# Nanobody design against a bacterial nucleotidyltransferase domain protein

The target is a bacterial polymerase beta nucleotidyltransferase domain-containing protein, and the sequence used may be just one domain of it.

Target sequence: MNKIIYLISTHINIFELFTEVYIFGSIVKNSEFPNDIDLLLVYEEYTKEIENEKNIIDEFLATLFKLEIDITLLSEKELMQTNFLEKISFNYQKLK

The site is mostly helical. It has a hydrophobic face, including Ile4, Leu7, Ile14, Ile56, Phe60, Leu64, Phe65 and Leu67, along with polar residues such as His11, Glu16, Glu53, Glu59 and Lys66.

Starting nanobody (VHH): QVQLQESGGGLVQAGGSLRLSCAASGTSISDKVPGWYRQAPGKEREFVAAISAKGYAFYADSVKGRFTISRDNAKNTVYLQMNSLKPEDTAVYYCAVEDVDVRRGNFNTYWGQGTQVTVSS

In silico complex, binder last:
Amino acid sequence: MNKIIYLISTHINIFELFTEVYIFGSIVKNSEFPNDIDLLLVYEEYTKEIENEKNIIDEFLATLFKLEIDITLLSEKELMQTNFLEKISFNYQKLK
Amino acid sequence: QVQLQESGGGLVQAGGSLRLSCAASGTSISDKVPGWYRQAPGKEREFVAAISAKGYAFYADSVKGRFTISRDNAKNTVYLQMNSLKPEDTAVYYCAVEDVDVRRGNFNTYWGQGTQVTVSS
């Protein structure tokens, strides 16, 4: 198991406000030396709390891994309407 | 050598309170993610709480609202205030510090020896 993905999974409770969480990008494509960690966080309804929690998660994971964290936020509606997962060629791991 | 020493465990009646401390030496916690875990007899070790460098706290659902994690970077120490204790909180409590640097290939989790918490009904 990838050590980064494993460690994120042990802290899965940081994502409690989000309905789905995906990790994608170079780490899923078996890069040994990722420059960043790409996350998709999916929410049901936008609130200011969602934006604040995204920033908190960014700080937490950046501190944990000492890497840049690239967070994409989509609503459930936007996830379906944009075909985001298809556009990344289904190269992801669903964490939640 | 990195060492984590837990203290503050003991026997307490249900509804009571305890405060756990974890003193770190050999590393600074200021840029790391300390946390608390627990293991009851015959069960897997489970997450309890973690705290970010900026002080944002995350909790397992089973302890939310009852436990409070905090850190004191000047004392290199992490605390767990446990209120409204229940018999199901009985476990060995472990302090852990995640010391990870992906670009340097460093993936270390440091663990304490554990402190017993026993909650009697």
């Amino acid at each position: 198991m990838n050590k980064i993905i494993y460690l994120i999974s042990t802290h899965i409770n940081i994502f409690e406000l989000f309905t789905e969480v995906y990790i994608f990008g170079s780490i899923v494509k078996n890069s040994e030396f990722p420059n960043d960690i790409d996350l998709l966080l999916v929410y049901e309804e936008y609130t200011k709390e969602i934006e604040n929690e995204k920033n908190i998660i960014d700080e937490f994971l950046a501190t944990l891994f000492k890497l840049e964290i690239d967070i994409t936020l989509l609503s459930e509606k936007e996830l379906m309407q944009t075909n985001f997962l298809e556009k990344i060629s289904f190269n992801y791991q669903k964490l939640k | 050598q990195v060492q984590l020493q837990e203290s503050g465990g003991g026997l307490v009646q249900a509804g009571g309170s305890l405060r756990l401390s974890c003193a770190a030496s050999g590393t600074s916690i200021s840029d790391k993610v300390p946390g608390w875990y627990r293991q009851a007899p015959g069960k897997e070790r489970e997450f309890v709480a973690a705290i970010s460098a900026k002080g944002y706290a995350f909790y397992a659902d089973s302890v939310k609202g009852r436990f409070t994690i905090s850190r004191d970077n000047a004392k290199n120490t992490v605390y767990l205030q446990m209120n409204s204790l229940k018999p199901e909180d009985t476990a060995v409590y472990y302090c852990a510090v995640e010391d990870v640097d992906v670009r340097r290939g460093n993936f270390n989790t440091y663990w304490g020896q554990g402190t017993q918490v026993t909650v009697s009904s």

Residues are numbered sequentially along each chain, without an antibody numbering scheme. All structures are predicted, and the effect of each substitution is inferred from those predictions rather than measured. Each mutant is compared with its parent, the best design up to that point.

1. Changing glutamate 98 to glutamine in the binder's CDR3 puts the mutant ahead in the prediction. Both side chains lie against target Leu64, so removing a charge beside a hydrophobic residue may be what helps. Elsewhere, binder Tyr37 gains a hydrogen bond to target His11, and binder Val100 loses a backbone hydrogen bond to target Lys66. Gln98 is carried forward.

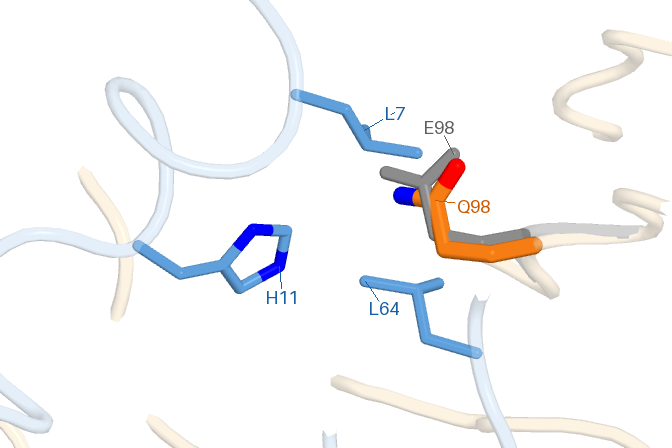
Glutamate 98 to glutamine, with the old side chain in gray, the new one in orange, and target Leu7, His11 and Leu64 in blue. These views use one predicted model apiece and draw its polar contacts as dashes; only those that persist from model to model count as bonds in the text.

2. Glutamine 98 to tyrosine comes out level with the parent. The ring keeps the contact with target Leu64 and also reaches Leu7 and His11, but the wider footprint brings no predicted benefit. Gln98 stays.

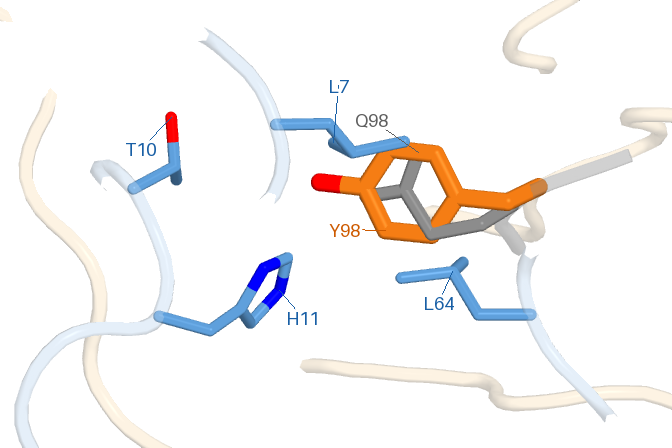
Glutamine 98 to tyrosine, with target Leu7, Thr10, His11 and Leu64.

3. Arginine 103 to phenylalanine, in CDR3, comes out ahead. The arginine hydrogen-bonds to the backbone of target Asn35 and touches Leu67, whereas phenylalanine keeps only the hydrophobic Leu67 contact. The binder also repositions: its framework Tyr37 settles against target His11, and its Phe47 meets Ile14 and makes a backbone hydrogen bond to Asn13. Binder Val33 leaves target Phe60, Thr63 and Leu64. The gain may owe as much to this new seating as to the ring itself. Phe103 is kept.

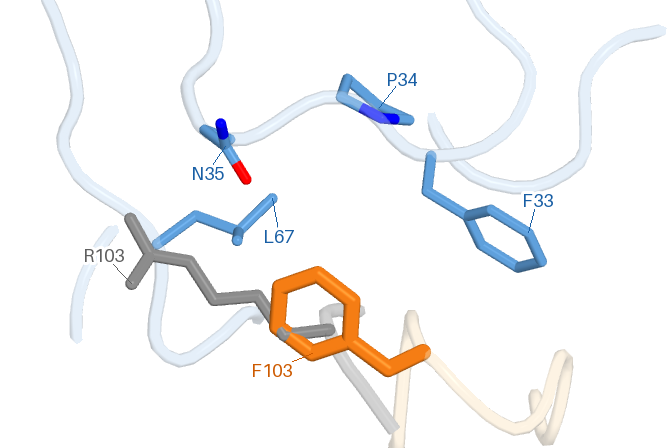
Arginine 103 to phenylalanine, with target Phe33, Pro34, Asn35 and Leu67.

4. With phenylalanine 58 to isoleucine, in CDR2, the mutant falls far behind in the prediction. The parent's ring rests on target Glu59, Phe60 and Thr63, while isoleucine sits among Ile14, Ile56 and Phe60. The framework contacts gained in mutant 3 disappear and binder Val33 regains its earlier ones, suggesting that the ring supports the newer arrangement.

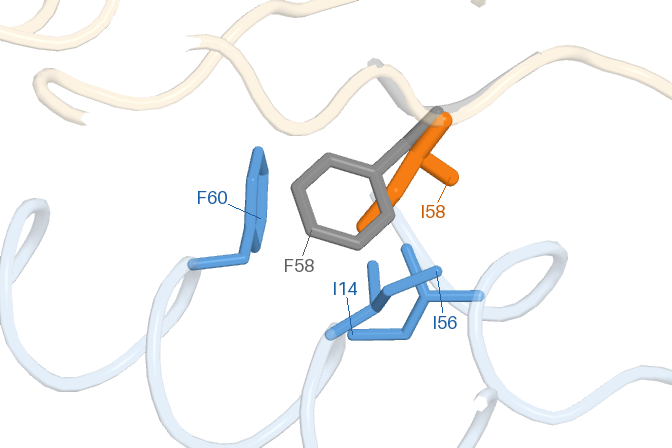
Phenylalanine 58 to isoleucine, with the parent overlaid on the new pose and target Ile14, Ile56 and Phe60 drawn.

5. Phenylalanine 58 to tyrosine comes out far behind. The tyrosine gives up target Glu59 and Thr63, lies against Ile14, Ile56 and Phe60, and hydrogen-bonds to the backbone of Ile56 and Ile57. The same framework contacts are lost as in mutant 4, and the new hydrogen bonds apparently do not compensate.

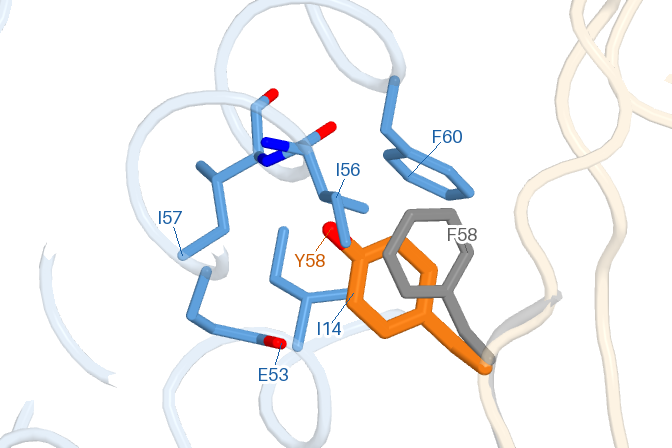
Phenylalanine 58 to tyrosine, with the parent overlaid on the new pose and target Ile14, Glu53, Ile56, Ile57 and Phe60 drawn.

6. Changing tyrosine 56 to arginine, in CDR2, moves the design ahead. Where the tyrosine only grazes target Glu59, arginine lies against it and forms a salt bridge. A long, positively charged side chain seems well matched to this acidic spot. Arg56 joins Gln98 and Phe103 in the parent.

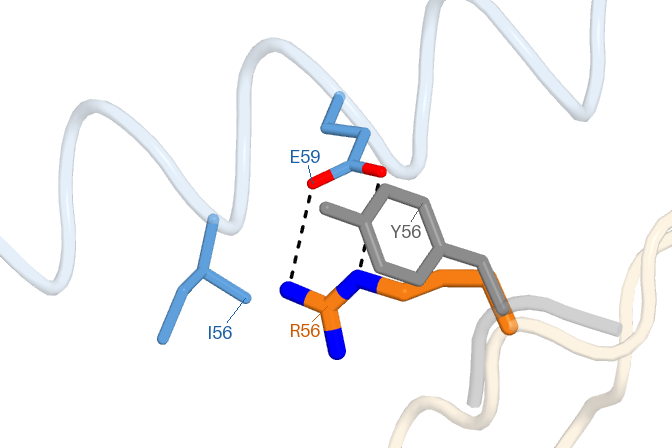
Tyrosine 56 to arginine, with target Ile56 and Glu59.

7. Valine 102 to lysine, in CDR3, lands far behind in the prediction. Valine nestles among target Ile4, Phe65 and Leu67, but lysine keeps only Leu67 and reaches Phe33 instead. The binder shifts, its Arg56 no longer lies against target Glu59, and its Lys64 loses a salt bridge to target Glu53. The hydrophobic cluster probably has no good place for a long, charged side chain.

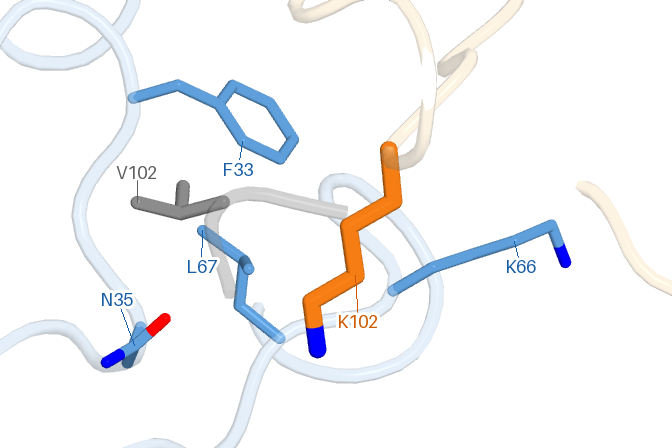
Valine 102 to lysine, with the parent overlaid on the new pose and target Phe33, Asn35, Lys66 and Leu67 drawn.

8. Valine 100 to tyrosine, in CDR3, leaves the prediction essentially unchanged. The ring adds target Leu7 and Leu64 to the existing Phe65 contact, and binder Val33 and Phe107 pick up Leu64 and Leu7 respectively. There appears to be room for a large side chain but no advantage in it, so Val100 stays.

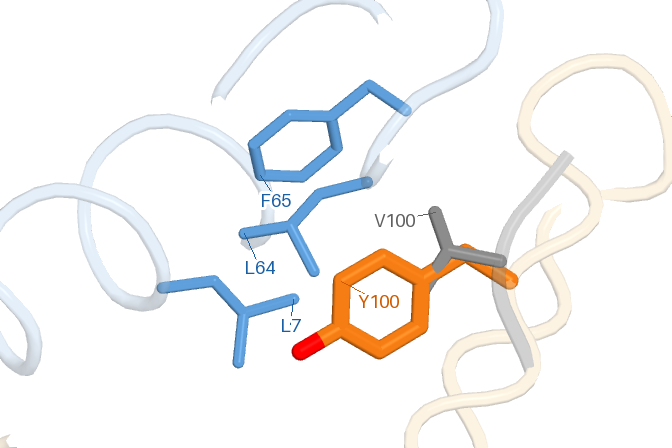
Valine 100 to tyrosine, with target Leu7, Leu64 and Phe65.

9. Phenylalanine 58 to isoleucine, now in the parent carrying Arg56, comes out behind. Isoleucine keeps target Phe60 but exchanges Glu59 for Ile14, Ile56 and Ile57, and binder Phe47 loses its own contact with Phe60. The setback is smaller than in mutant 4, yet in neither parent does the branched side chain stand in for the ring.

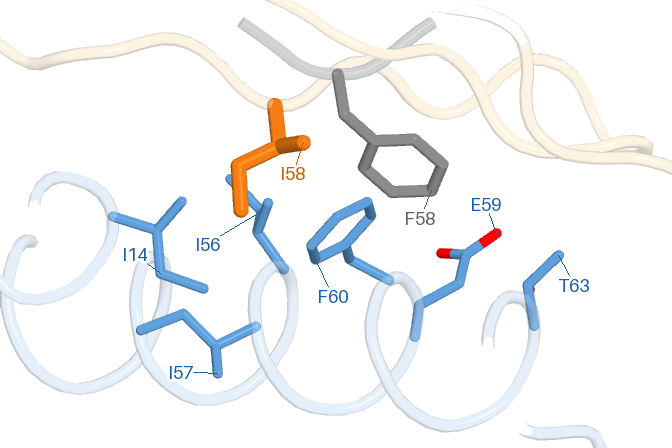
Phenylalanine 58 to isoleucine, with target Ile14, Ile56, Ile57, Glu59, Phe60 and Thr63.

10. Changing phenylalanine 58 to serine drops the mutant far behind. Serine still touches target Phe60 and hydrogen-bonds to His11, but it loses Glu59. The binder moves, and its Tyr37 and Phe47 give up the contacts they gained in mutant 3. A small polar side chain probably cannot fill the space the ring leaves.

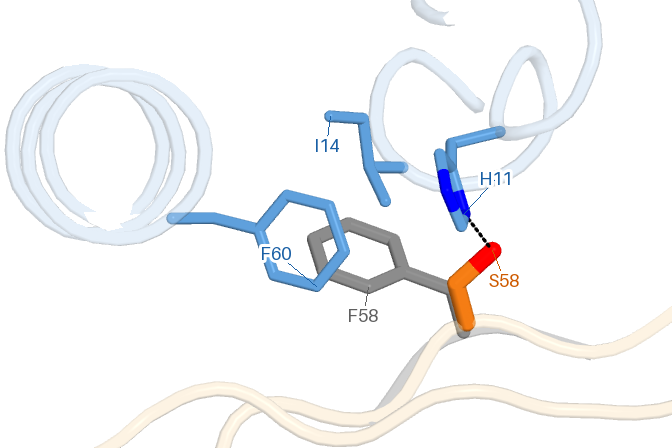
Phenylalanine 58 to serine, with the parent overlaid on the new pose and target His11, Ile14 and Phe60 drawn.

11. Valine 33 to alanine, in CDR1, comes out far behind in the prediction. Valine only brushes target Thr63, whereas alanine sits against it, and binder Phe58 and Asp61 gain contacts with target Ile56 and Glu16 respectively. These contacts do not explain the result. One possibility is that valine helps shape the binder's own loops.

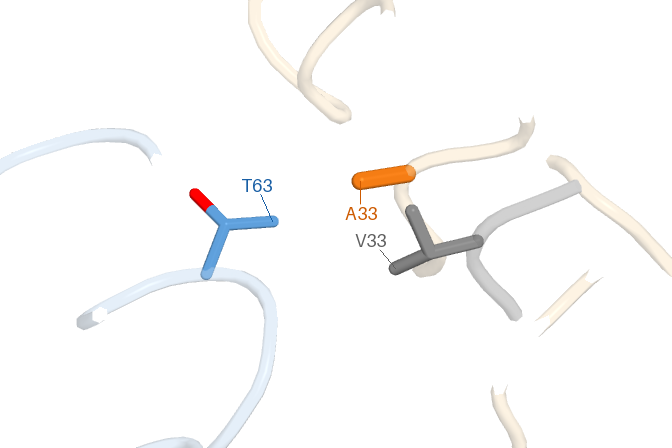
Valine 33 to alanine, with target Thr63.

12. Phenylalanine 58 to tyrosine, this time alongside Arg56, finishes far behind. Both rings lie on target Glu59 and Phe60, so the contacts offer no explanation. Taken with mutant 5, the result suggests that the added hydroxyl is poorly accommodated in either placement of the ring.

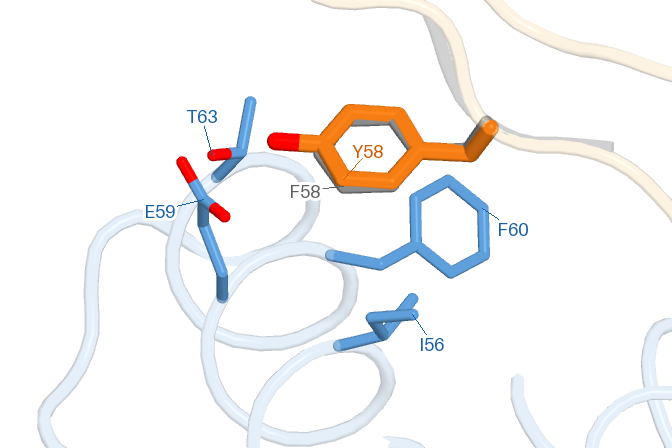
Phenylalanine 58 to tyrosine, with target Ile56, Glu59, Phe60 and Thr63.

13. With phenylalanine 58 to leucine, the design comes out far behind. Like isoleucine, leucine keeps target Phe60 and trades Glu59 for Ile14 and Ile56, while binder Phe47 parts from Phe60. Hydrophobicity alone seems insufficient here, and the flat shape of the ring probably matters too.

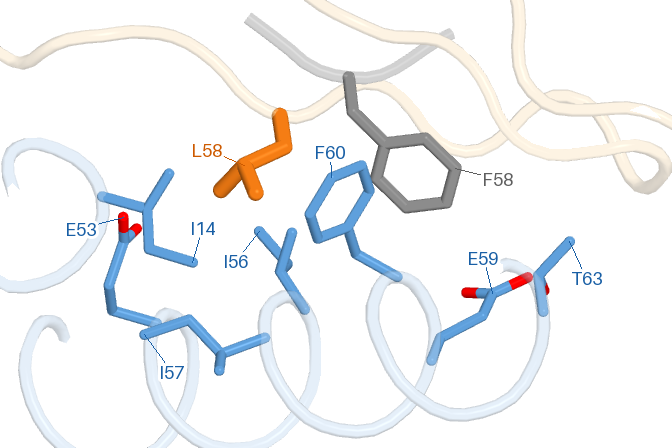
Phenylalanine 58 to leucine, with target Ile14, Glu53, Ile56, Ile57, Glu59, Phe60 and Thr63.

14. Aspartate 31 to serine, in CDR1, comes out even with the parent. Either side chain only skims target Lys66, so the negative charge appears to contribute little at this edge of the interface. Asp31 is retained.

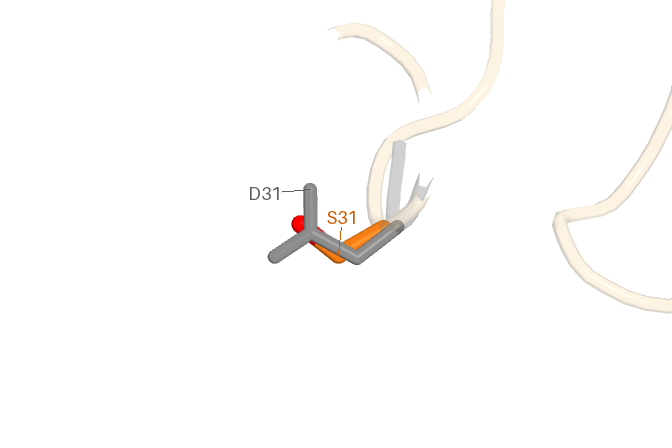
Aspartate 31 to serine, with no target residue near enough to be drawn.

15. Threonine 109 to tyrosine, in CDR3, ends up neither ahead nor behind. Threonine hardly reaches target Leu7, while tyrosine lies on Tyr6 and Leu7 and hydrogen-bonds to the backbone of Lys3. Binder Val33 and Gln98 also gain contacts with target Leu64 and Leu7 respectively. As in mutants 2 and 8, covering more surface around Leu7 does not improve the prediction, and Thr109 stays.

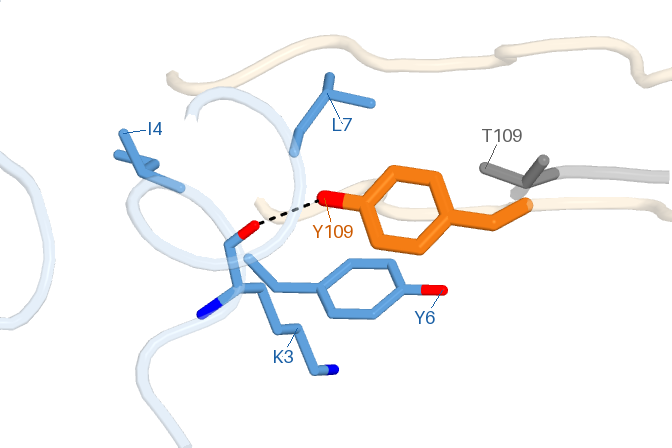
Threonine 109 to tyrosine, with target Lys3, Ile4, Tyr6 and Leu7.

16. Changing alanine 50 to valine, in CDR2, puts the mutant far behind. Both residues touch target Phe60. Binder Asp31 adds a backbone hydrogen bond to target Lys66 and binder Phe47 meets target Asn13, so no lost contact accounts for the drop. The bulkier valine may crowd the spot where binder Phe47 and Phe58 also meet Phe60.

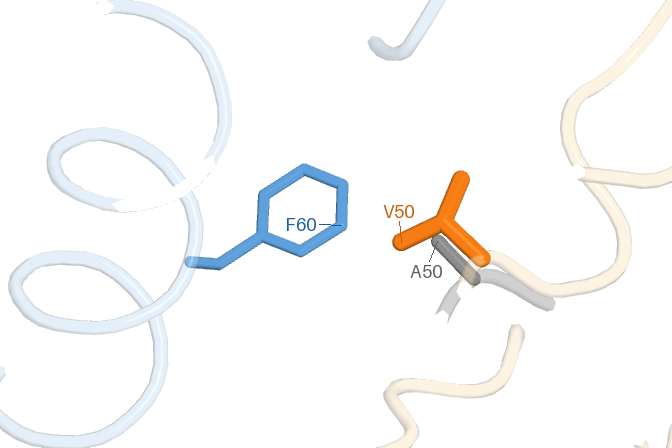
Alanine 50 to valine, with target Phe60.

17. Valine 100 to proline comes out far behind in the prediction. Valine rests against target Phe65, but the proline mutant cannot be placed on the target reliably enough to describe its contacts. Since tyrosine is tolerated here, a likely cause is that proline, with its constrained backbone and missing amide hydrogen, distorts CDR3.

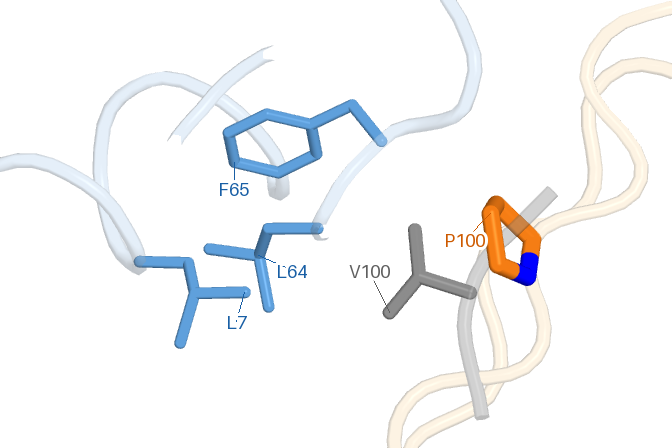
Valine 100 to proline, with target Leu7, Leu64 and Phe65.

The best design is mutant 6, which combines glutamate 98 to glutamine, arginine 103 to phenylalanine and tyrosine 56 to arginine. It comes out far ahead of the starting nanobody, and its interface is predicted with confidence.

Final sequence: QVQLQESGGGLVQAGGSLRLSCAASGTSISDKVPGWYRQAPGKEREFVAAISAKGRAFYADSVKGRFTISRDNAKNTVYLQMNSLKPEDTAVYYCAVQDVDVFRGNFNTYWGQGTQVTVSS

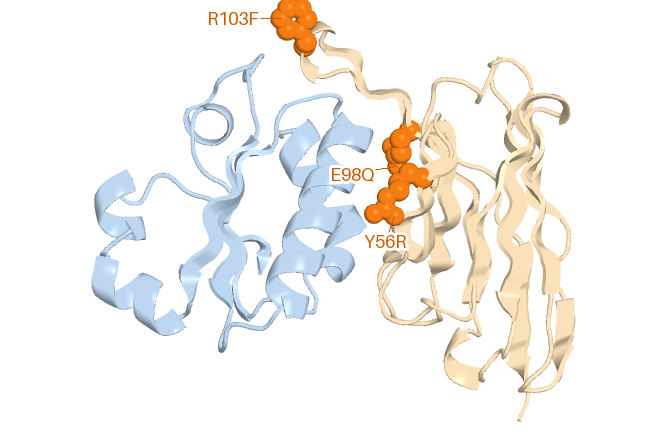
The final complex, with the target in pale blue, the binder in pale orange, and the substituted side chains Arg56, Gln98 and Phe103 as orange spheres.

Against this target, the predictions favor a binder that covers two hydrophobic patches. Binder Phe47, Ala50 and Phe58 gather around target Phe60, with framework Tyr37 and Phe47 extending the interface over target His11, Asn13 and Ile14. Position 58 does best as phenylalanine, ahead of isoleucine, leucine, serine and tyrosine, and position 50 appears to need a small side chain. In CDR3, Val100, Val102 and Phe107 together cover target Ile4, Phe65 and Leu67, with a compact hydrophobic residue favored at 102.

Around these patches, the predictions favor a neutral residue at binder position 98 beside target Leu64, an arginine at 56 to pair with target Glu59, and phenylalanine over arginine at 103, perhaps for its effect on how the binder sits. They disfavor lysine at 102, proline at 100, valine at 50 and alanine at 33, even though Val33 makes little direct contact. Tyrosine at 98, 100 or 109 adds contacts without any predicted gain.